# Side-chain changes in a minibinder against Acel_1550

The target was Acel_1550, a UPF0102 family protein from Actinomycetes, or possibly one domain of it. Its site comprised an exposed β-strand with neighbouring loops and a helical surface.

Target sequence: MAGTASAREALGRFGEELAAQHLQTLGMTILARNWRCRSGELDIVARDGYTLVVCEVKTRRGVGFGEPLESVTPRKAARLRQLAVAWLTEHAATRVDTTEGTHGYTAVRFDVVAILHRKEDGPTIEYVRGAF

Starting minibinder, 93 residues: GRIVRRPDGSYAYPRRLRVRQRLPGGRIQEKLITPEVAVPEDASEEEIRRKVERKAARIIRALGGDVEVELEPPPEEEINHLLMIYEYFLRNR

Predicted complex (target, then binder):
């Protein structure tokens, strides 16, 4: 049991690492990973210019890229929006990146990265900007 | 060039597939697909490129009929190579 949980955690961290790297190649700055508060947790919080990005990371197996990336449920979307507000509230007294001065965020966006693991091909990364 | 080697021996393909896919109900989902491959640490750039190209071809074929696929624009000097690959595989899917 501990070994199975540890292996699943390692696979999740690998997928999350790939997602973070992918967002960085798109020009984003990673602000937090696995951010937790009393109400829940966020996989990745990033900055894309003046937009705060909350990115959900999913791991998919099997059939691959032909299927549309499913949207999060309305309930999960609402929860993620509440968590984004919580993040902003906790960081309200903290200025945005010093290299960009004292600007706040003008928008919040919710993205999804799906990592498809195929045993013989290496990973494939699917990214949906503004998934909800 | 634009291929990035990772510590685990895998590579990132710097050109991404921009895919527009019709969902049930008519909504269009746009996604960015990055094919990565695992190669030996001493693999040549040509070998890596060939593996990435073959994987991209399989992805395009798997996407099926109601999908539009475009390259994310690379630096100009590489765009002709990618267009040849994608035109070939779109035509033969």
């Amino acid at each position: 049991m501990a070994g199975t949980a540890s292996a699943r955690e390692a696979l999740g961290r690998f997928g999350e690492e790939l997602a973070a790297q992918h967002l960085q190649t798109l020009g984003m700055t990673i602000l937090a990973r696995n951010w937790r508060c009393r109400s829940g947790e966020l996989d990745i919080v990033a900055r894309d210019g003046y937009t705060l990005v909350v990115c959900e990371v999913k791991t998919r197996r099997g059939v691959g890229f032909g299927e549309p990336l499913e949207s999060v449920t309305p309930r999960k979307a609402a929860r993620l929006r509440q968590l984004a507000v919580a993040w902003l509230t906790e960081h309200a007294a903290t200025r945005v990146d010093t290299t960009e001065g004292t600007h706040g965020y003008t928008a919040v966006r919710f993205d999804v990265v799906a990592i498809l693991h195929r045993k013989e091909d290496g990973p494939t990364i699917e990214y949906v900007r503004g998934a909800f | 060039g634009r291929i990035v080697r990772r510590p685990d021996g895998s590579y990132a393909y710097p050109r991404r597939l921009r895919v527009r896919q019709r969902l049930p109900g008519g909504r269009i989902q746009e996604k960015l697909i990055t094919p990565e491959v695992a190669v030996p640490e001493d693999a040549s750039e040509e070998e890596i490129r060939r593996k990435v190209e073959r994987k991209a071809a399989r992805i395009i074929r798997a996407l099926g009929g109601d999908v539009e696929v475009e390259l994310e624009p690379p630096p100009e000097e590489e765009i002709n190579h990618l267009l040849m690959i994608y035109e070939y595989f779109l035509r033969n899917r």

All structures and outcomes were computed predictions, not laboratory measurements.

Initially, the binder's third strand paired with the target's backbone at Pro123, Ile125 and Tyr127, while its first helix met the target's Phe65 and Asp121. Each mutant was made from, and compared with, the best design so far, termed the template.

## Arg16→Lys and Ile28→Val

The mutant carrying Arg16→Lys and Ile28→Val came out behind in the prediction. In the template, Arg16 on the second strand hydrogen-bonded to the target's Thr25, whereas Ile28 on the third had no stable partner. The shorter lysine may have been unable to keep that bond, but the mutant could not be placed reliably on the target, leaving the cause uncertain.

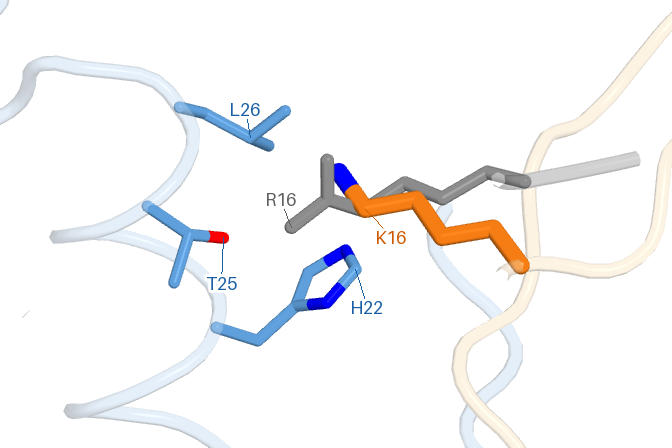
Arg16→Lys overlaid on the template's pose, with the old side chain in gray, the new in orange, and target residues His22, Thr25 and Leu26 in blue. These views use one predicted model apiece and draw its polar contacts as dashes; the text goes by what most predictions agree on, which may be fewer bonds.

## Glu36→Ile and Ala38→Lys

Glu36→Ile and Ala38→Lys, both on the third strand, were expected to enhance affinity greatly and were carried forward. Local contacts did not explain this: Ile36 met the target's Pro123 as glutamate had, and Lys38 only grazed its Asp121 and Gly122. The binder shifted, however, so that its Arg27 and Glu30 hydrogen-bonded to the target's backbone at Gly130 and Arg129, respectively. This longer strand pairing may have outweighed losses that included the bond from the binder's Arg16.

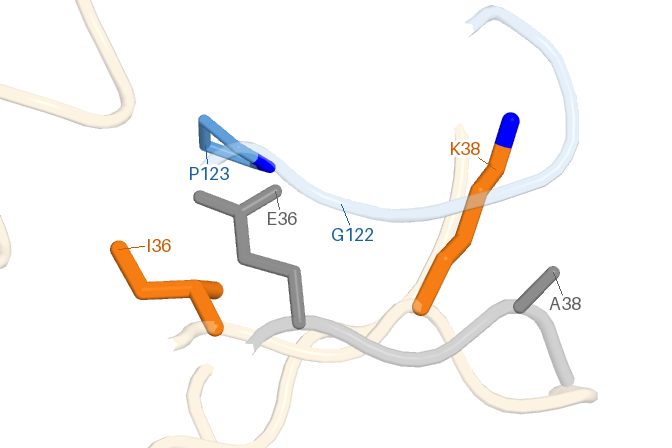
Glu36→Ile and Ala38→Lys near target Gly122 and Pro123, with the old binder overlaid on the new pose.

## Arg27→Leu and Ala62→Leu

Combining Arg27→Leu with Ala62→Leu was predicted to be severely damaging. Leucine has no side-chain hydrogen-bond donor, and position 27 lost its bond to the backbone of the target's Gly130. On the first helix, Leu62 merely exchanged a faint contact with target Gly66 for one with Gly64. The missing bond was a plausible cause, although the changes were not separated.

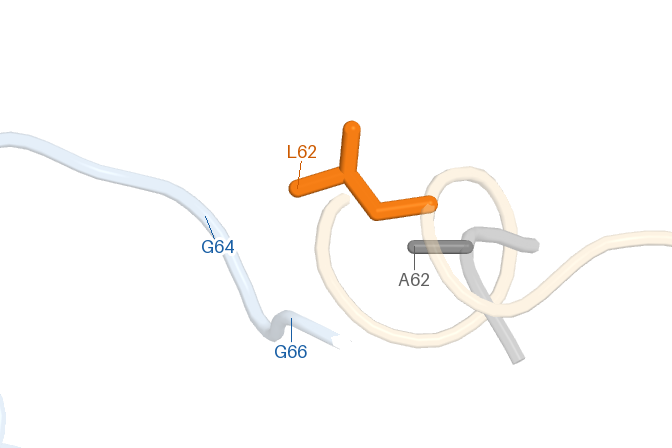
Ala62→Leu beside target Gly64 and Gly66.

## Arg58→Met and Ile59→Val

The first-helix changes Arg58→Met and Ile59→Val were predicted to be tolerated, and the template was kept. Position 58 gave up a salt bridge to the target's Asp121 and instead lay against its Phe65, which Val59 also still reached. Nonpolar contact with the ring may have compensated for the lost charge pair.

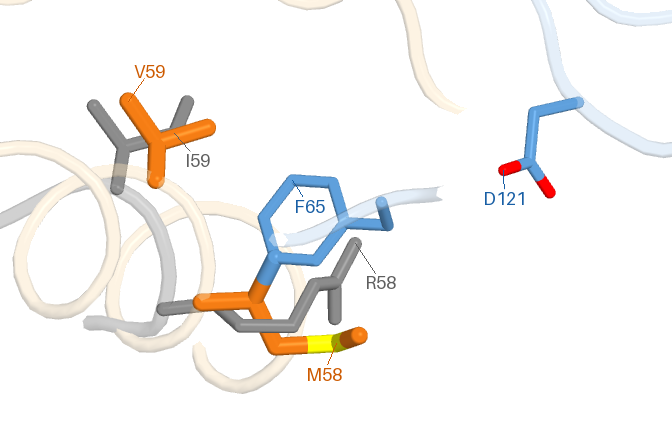
Arg58→Met and Ile59→Val with target Phe65 and Asp121.

## Thr34→Val and Tyr86→His

With Thr34→Val and Tyr86→His, the binder underperformed in silico. His86, on the second helix, stayed against the target's His117 and Pro123 and added a hydrogen bond to the former. The third strand, however, lost its backbone bonds from position 34 to target Ile125 and from Glu30 to target Arg129. Poorer strand pairing probably cost more than the new contacts returned.

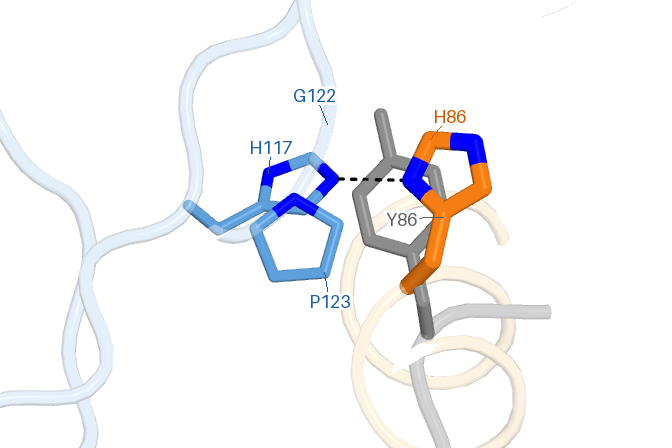
Tyr86→His near target His117, Gly122 and Pro123, with the old binder overlaid on the new pose.

## Arg27→Leu and Leu82→Thr

The pair Arg27→Leu and Leu82→Thr fell far behind in the prediction, and no dependable binding arrangement emerged. The changes removed the arginine that bonded to the target's Gly130 and put a small polar residue where the second helix had rested on the target's Leu18 and Ile125. Either could have mattered, although a second large setback involving Arg27→Leu cast suspicion on that change.

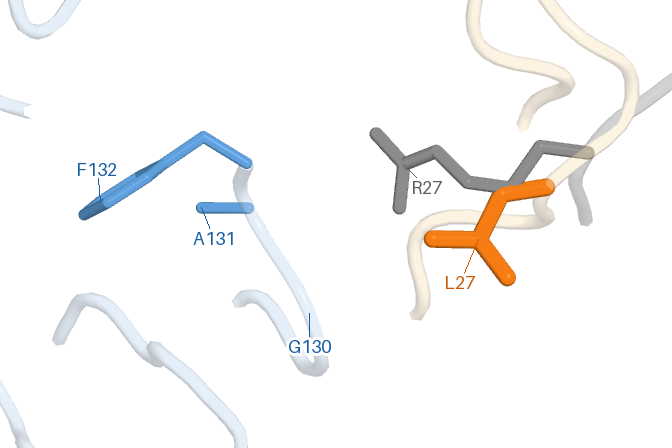
Arg27→Leu overlaid on the template's pose, near target Gly130, Ala131 and Phe132.

## Thr34→Val and Pro35→Thr

The adjacent changes Thr34→Val and Pro35→Thr came out far ahead in the prediction, giving a new template. Pro35 had only skimmed the target's strand, whereas Thr35 lay against target Thr124 and hydrogen-bonded to it. Val34 this time kept the backbone bond to target Ile125, and the binder's Gln29 and His81 gained bonds to target Ala131 and His22, although its Ile36 lost a backbone bond.

Threonine suits a β-strand better than proline and supplies a hydroxyl group. That made Pro35→Thr the likelier contributor, but it was not tested alone.

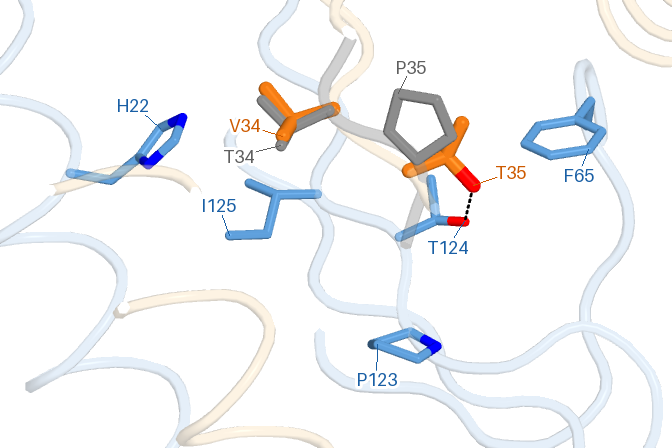
Thr34→Val and Pro35→Thr with target His22, Phe65, Pro123, Thr124 and Ile125.

## Lys38→Leu and Tyr86→Phe

Lys38→Leu with Tyr86→Phe was expected to reduce affinity sharply. Lys38 had lightly touched the target's Glu120, while leucine found no lasting partner; Phe86 remained on target Pro123 and also reached Gly122. The recently gained bonds from the binder's Gln29 and His81 disappeared. Removing a positive charge near an acidic stretch of the target may have contributed, as may losing the tyrosine hydroxyl.

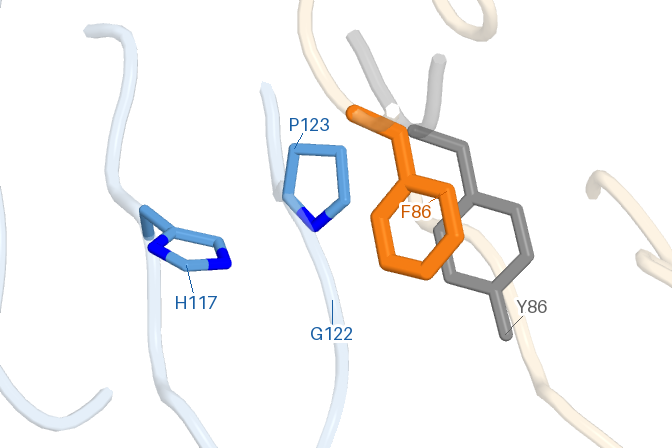
Tyr86→Phe beside target His117, Gly122 and Pro123.

## Gln29→Ser and Lys31→Arg

The third-strand mutant with Gln29→Ser and Lys31→Arg underperformed the template in silico. Arg31 preserved lysine's salt bridge to the target's Glu126 and its contact with Val128. Ser29, by contrast, lost both glutamine's packing against target Val128 and its bond to the Ala131 backbone, suggesting that serine was too short to span the gap.

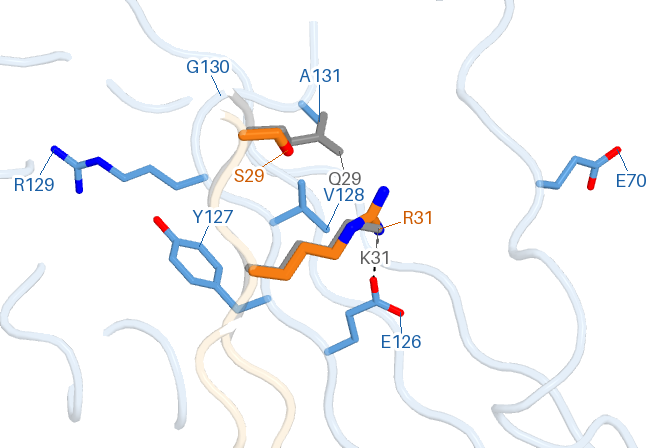
Gln29→Ser and Lys31→Arg with target Glu70 and the stretch from Glu126 to Ala131.

## Ile59→Leu and Glu78→Asp

Ile59→Leu and Glu78→Asp left predicted affinity about the same and were not adopted. Leu59 still covered the target's Phe65, which the binder's Leu17 and Thr35 now reached too. On the second helix, the shorter Asp78 made only glancing contact with target His22, against which glutamate had rested. Small gains and losses may have cancelled.

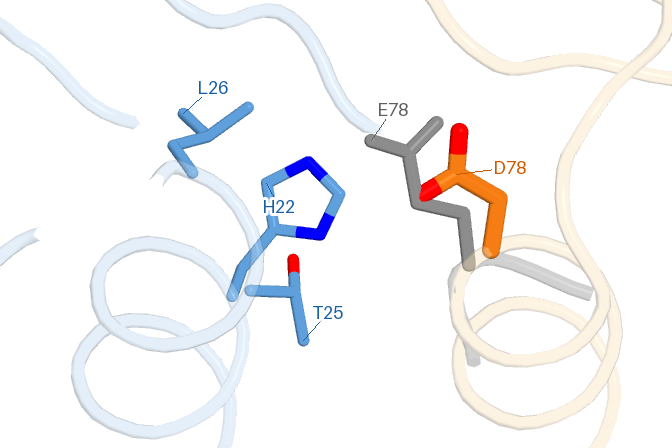
Glu78→Asp near target His22, Thr25 and Leu26.

## Leu82→Arg and Asn92→Glu

Introducing Leu82→Arg and Asn92→Glu was predicted to be highly damaging. Leu82 had lain across the target's Pro123, Thr124 and Ile125; arginine instead formed a salt bridge with its Glu17 and a hydrogen bond with Gln21. In the binder's terminal loop, Glu92 lost a faint contact with target Arg61. The pose shifted, and the binder's Gln29, Glu30 and Thr35 lost hydrogen bonds. A long, charged side chain reaching for polar partners may have drawn the binder out of alignment.

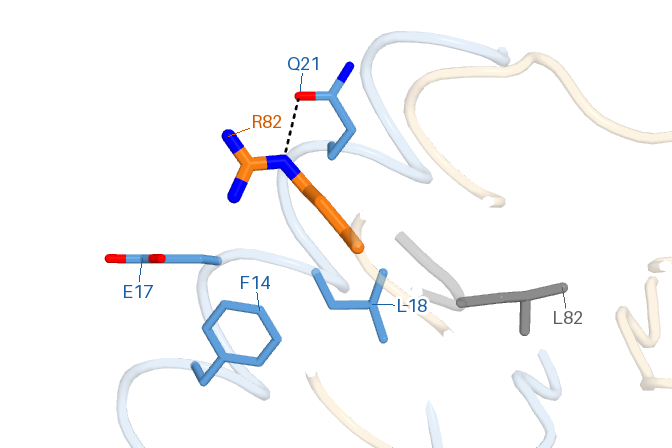
Leu82→Arg among target Phe14, Glu17, Leu18 and Gln21, with the old binder overlaid on the new pose.

## Glu78→Arg and Asn92→Ser

Glu78→Arg and Asn92→Ser put the mutant far behind in the prediction. Position 78 left the target's His22 to hydrogen-bond with its Gln21, and Ser92 made no consistent contact. The binder moved, losing hydrogen bonds from its Gln29 and Thr35. An arginine engaging the target's helix may again have disturbed the strand, but both this mutant and the previous one also lacked Asn92, an alternative explanation.

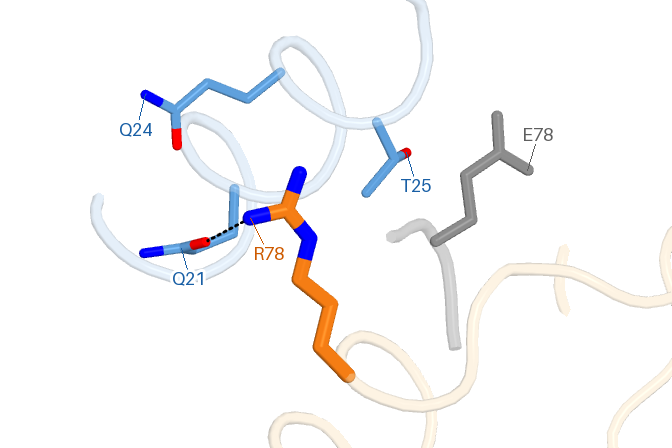
Glu78→Arg near target Gln21, Gln24 and Thr25, with the old binder overlaid on the new pose.

## Ile36→Glu and Arg93→Pro

Together, Ile36→Glu and Arg93→Pro were predicted to be advantageous, and this mutant became the template. The restored Glu36 stayed against the target's Pro123, while the terminal Pro93 brushed its Arg61. On the binder's first helix, Arg58 gained a bond to the backbone of target Phe65, and Leu63 settled against that residue. Removing a positive charge near target Arg61 may have eased repulsion, but the contacts at the changed positions explained little.

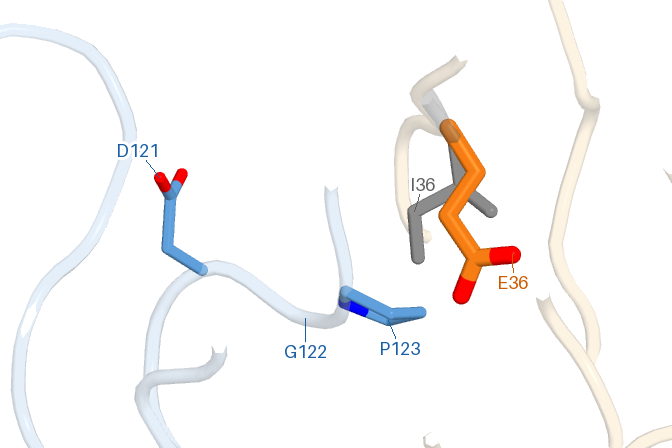
Ile36→Glu beside target Asp121, Gly122 and Pro123.

## Ile59→Arg and Leu82→Val

The mutant with Ile59→Arg and Leu82→Val came out roughly level in the prediction and did not replace the template. Arg59 maintained contact with the target's Phe65 and formed a salt bridge to its Glu126, while the binder's Lys31 lost its own, apparently an even exchange. The smaller Val82 retained target Pro123 but no longer reached Ile125.

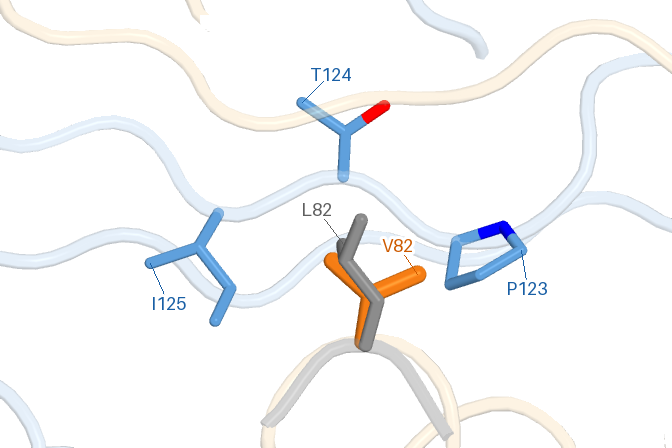
Leu82→Val with target Pro123, Thr124 and Ile125.

## Glu77→Asp and Phe89→Leu

On the second helix, Glu77→Asp and Phe89→Leu were predicted to be tolerated, leaving the template unchanged. Asp77 rested on the target's Thr25 as glutamate had. Leu89 kept contact with the target's Arg61 and His117 but not Leu11, suggesting that a smaller nonpolar group could stand in for the aromatic ring.

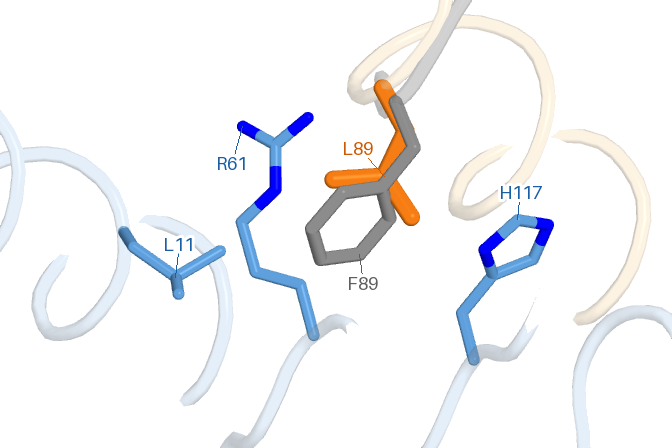
Phe89→Leu among target Leu11, Arg61 and His117.

## Glu36→Met and Pro93→Asp

Glu36→Met and Pro93→Asp were expected to have little effect on affinity and were not retained. Methionine lay against the target's Pro123, as glutamate and isoleucine had, so this contact seemed to accept varied chemistry. Asp93, like proline, only grazed target Arg61, forming no salt bridge despite its opposite charge.

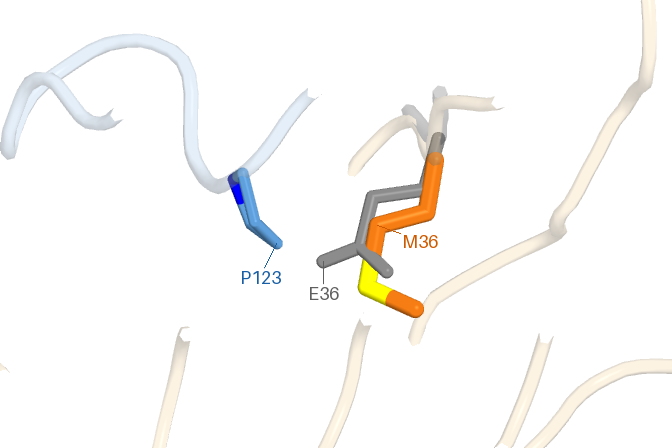
Glu36→Met against target Pro123.

## The resulting design

The best design overall was the mutant made by Ile36→Glu and Arg93→Pro. It differed from the start by Thr34→Val, Pro35→Thr, Ala38→Lys and Arg93→Pro, and far outperformed it in silico, with a confidently predicted interface.

Final sequence: GRIVRRPDGSYAYPRRLRVRQRLPGGRIQEKLIVTEVKVPEDASEEEIRRKVERKAARIIRALGGDVEVELEPPPEEEINHLLMIYEYFLRNP

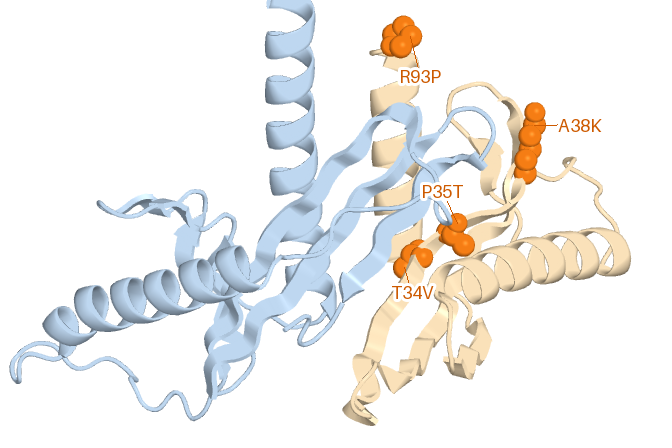
The final complex, with the target in pale blue, the binder in pale orange and side chains differing from the start as orange spheres.

## What the predictions favored

The predictions chiefly favored a binder strand paired along the target's, with backbone bonds from Glu30, Leu32 and Val34 to target Arg129, Tyr127 and Ile125. Long hydrogen-bond donors at binder positions 27 and 29 reached the target's terminal loop, a basic residue at 31 met its Glu126, and threonine at 35 engaged its Thr124.

The binder's helices supported this strand. On the first, Lys55 and Arg58 paired with target Asp121, while Ile59 and Leu63 covered target Phe65; position 59 also accepted valine, leucine or arginine. On the second, His81 bonded to target His22, and nonpolar or aromatic residues at 82, 84, 85, 86, 88 and 89 covered the target surface around Leu11, Phe14, Leu18, Pro123 and Ile125.

Because changes came in pairs, individual preferences remained inferences. Within that limit, the predictions favored keeping the binder's Lys38, Tyr86 and Asn92, and avoiding leucine at 27, serine at 29, proline at 35, arginine at 78, and polar or charged residues at 82. New side-chain bonds appeared to offer little when strand pairing was lost with them.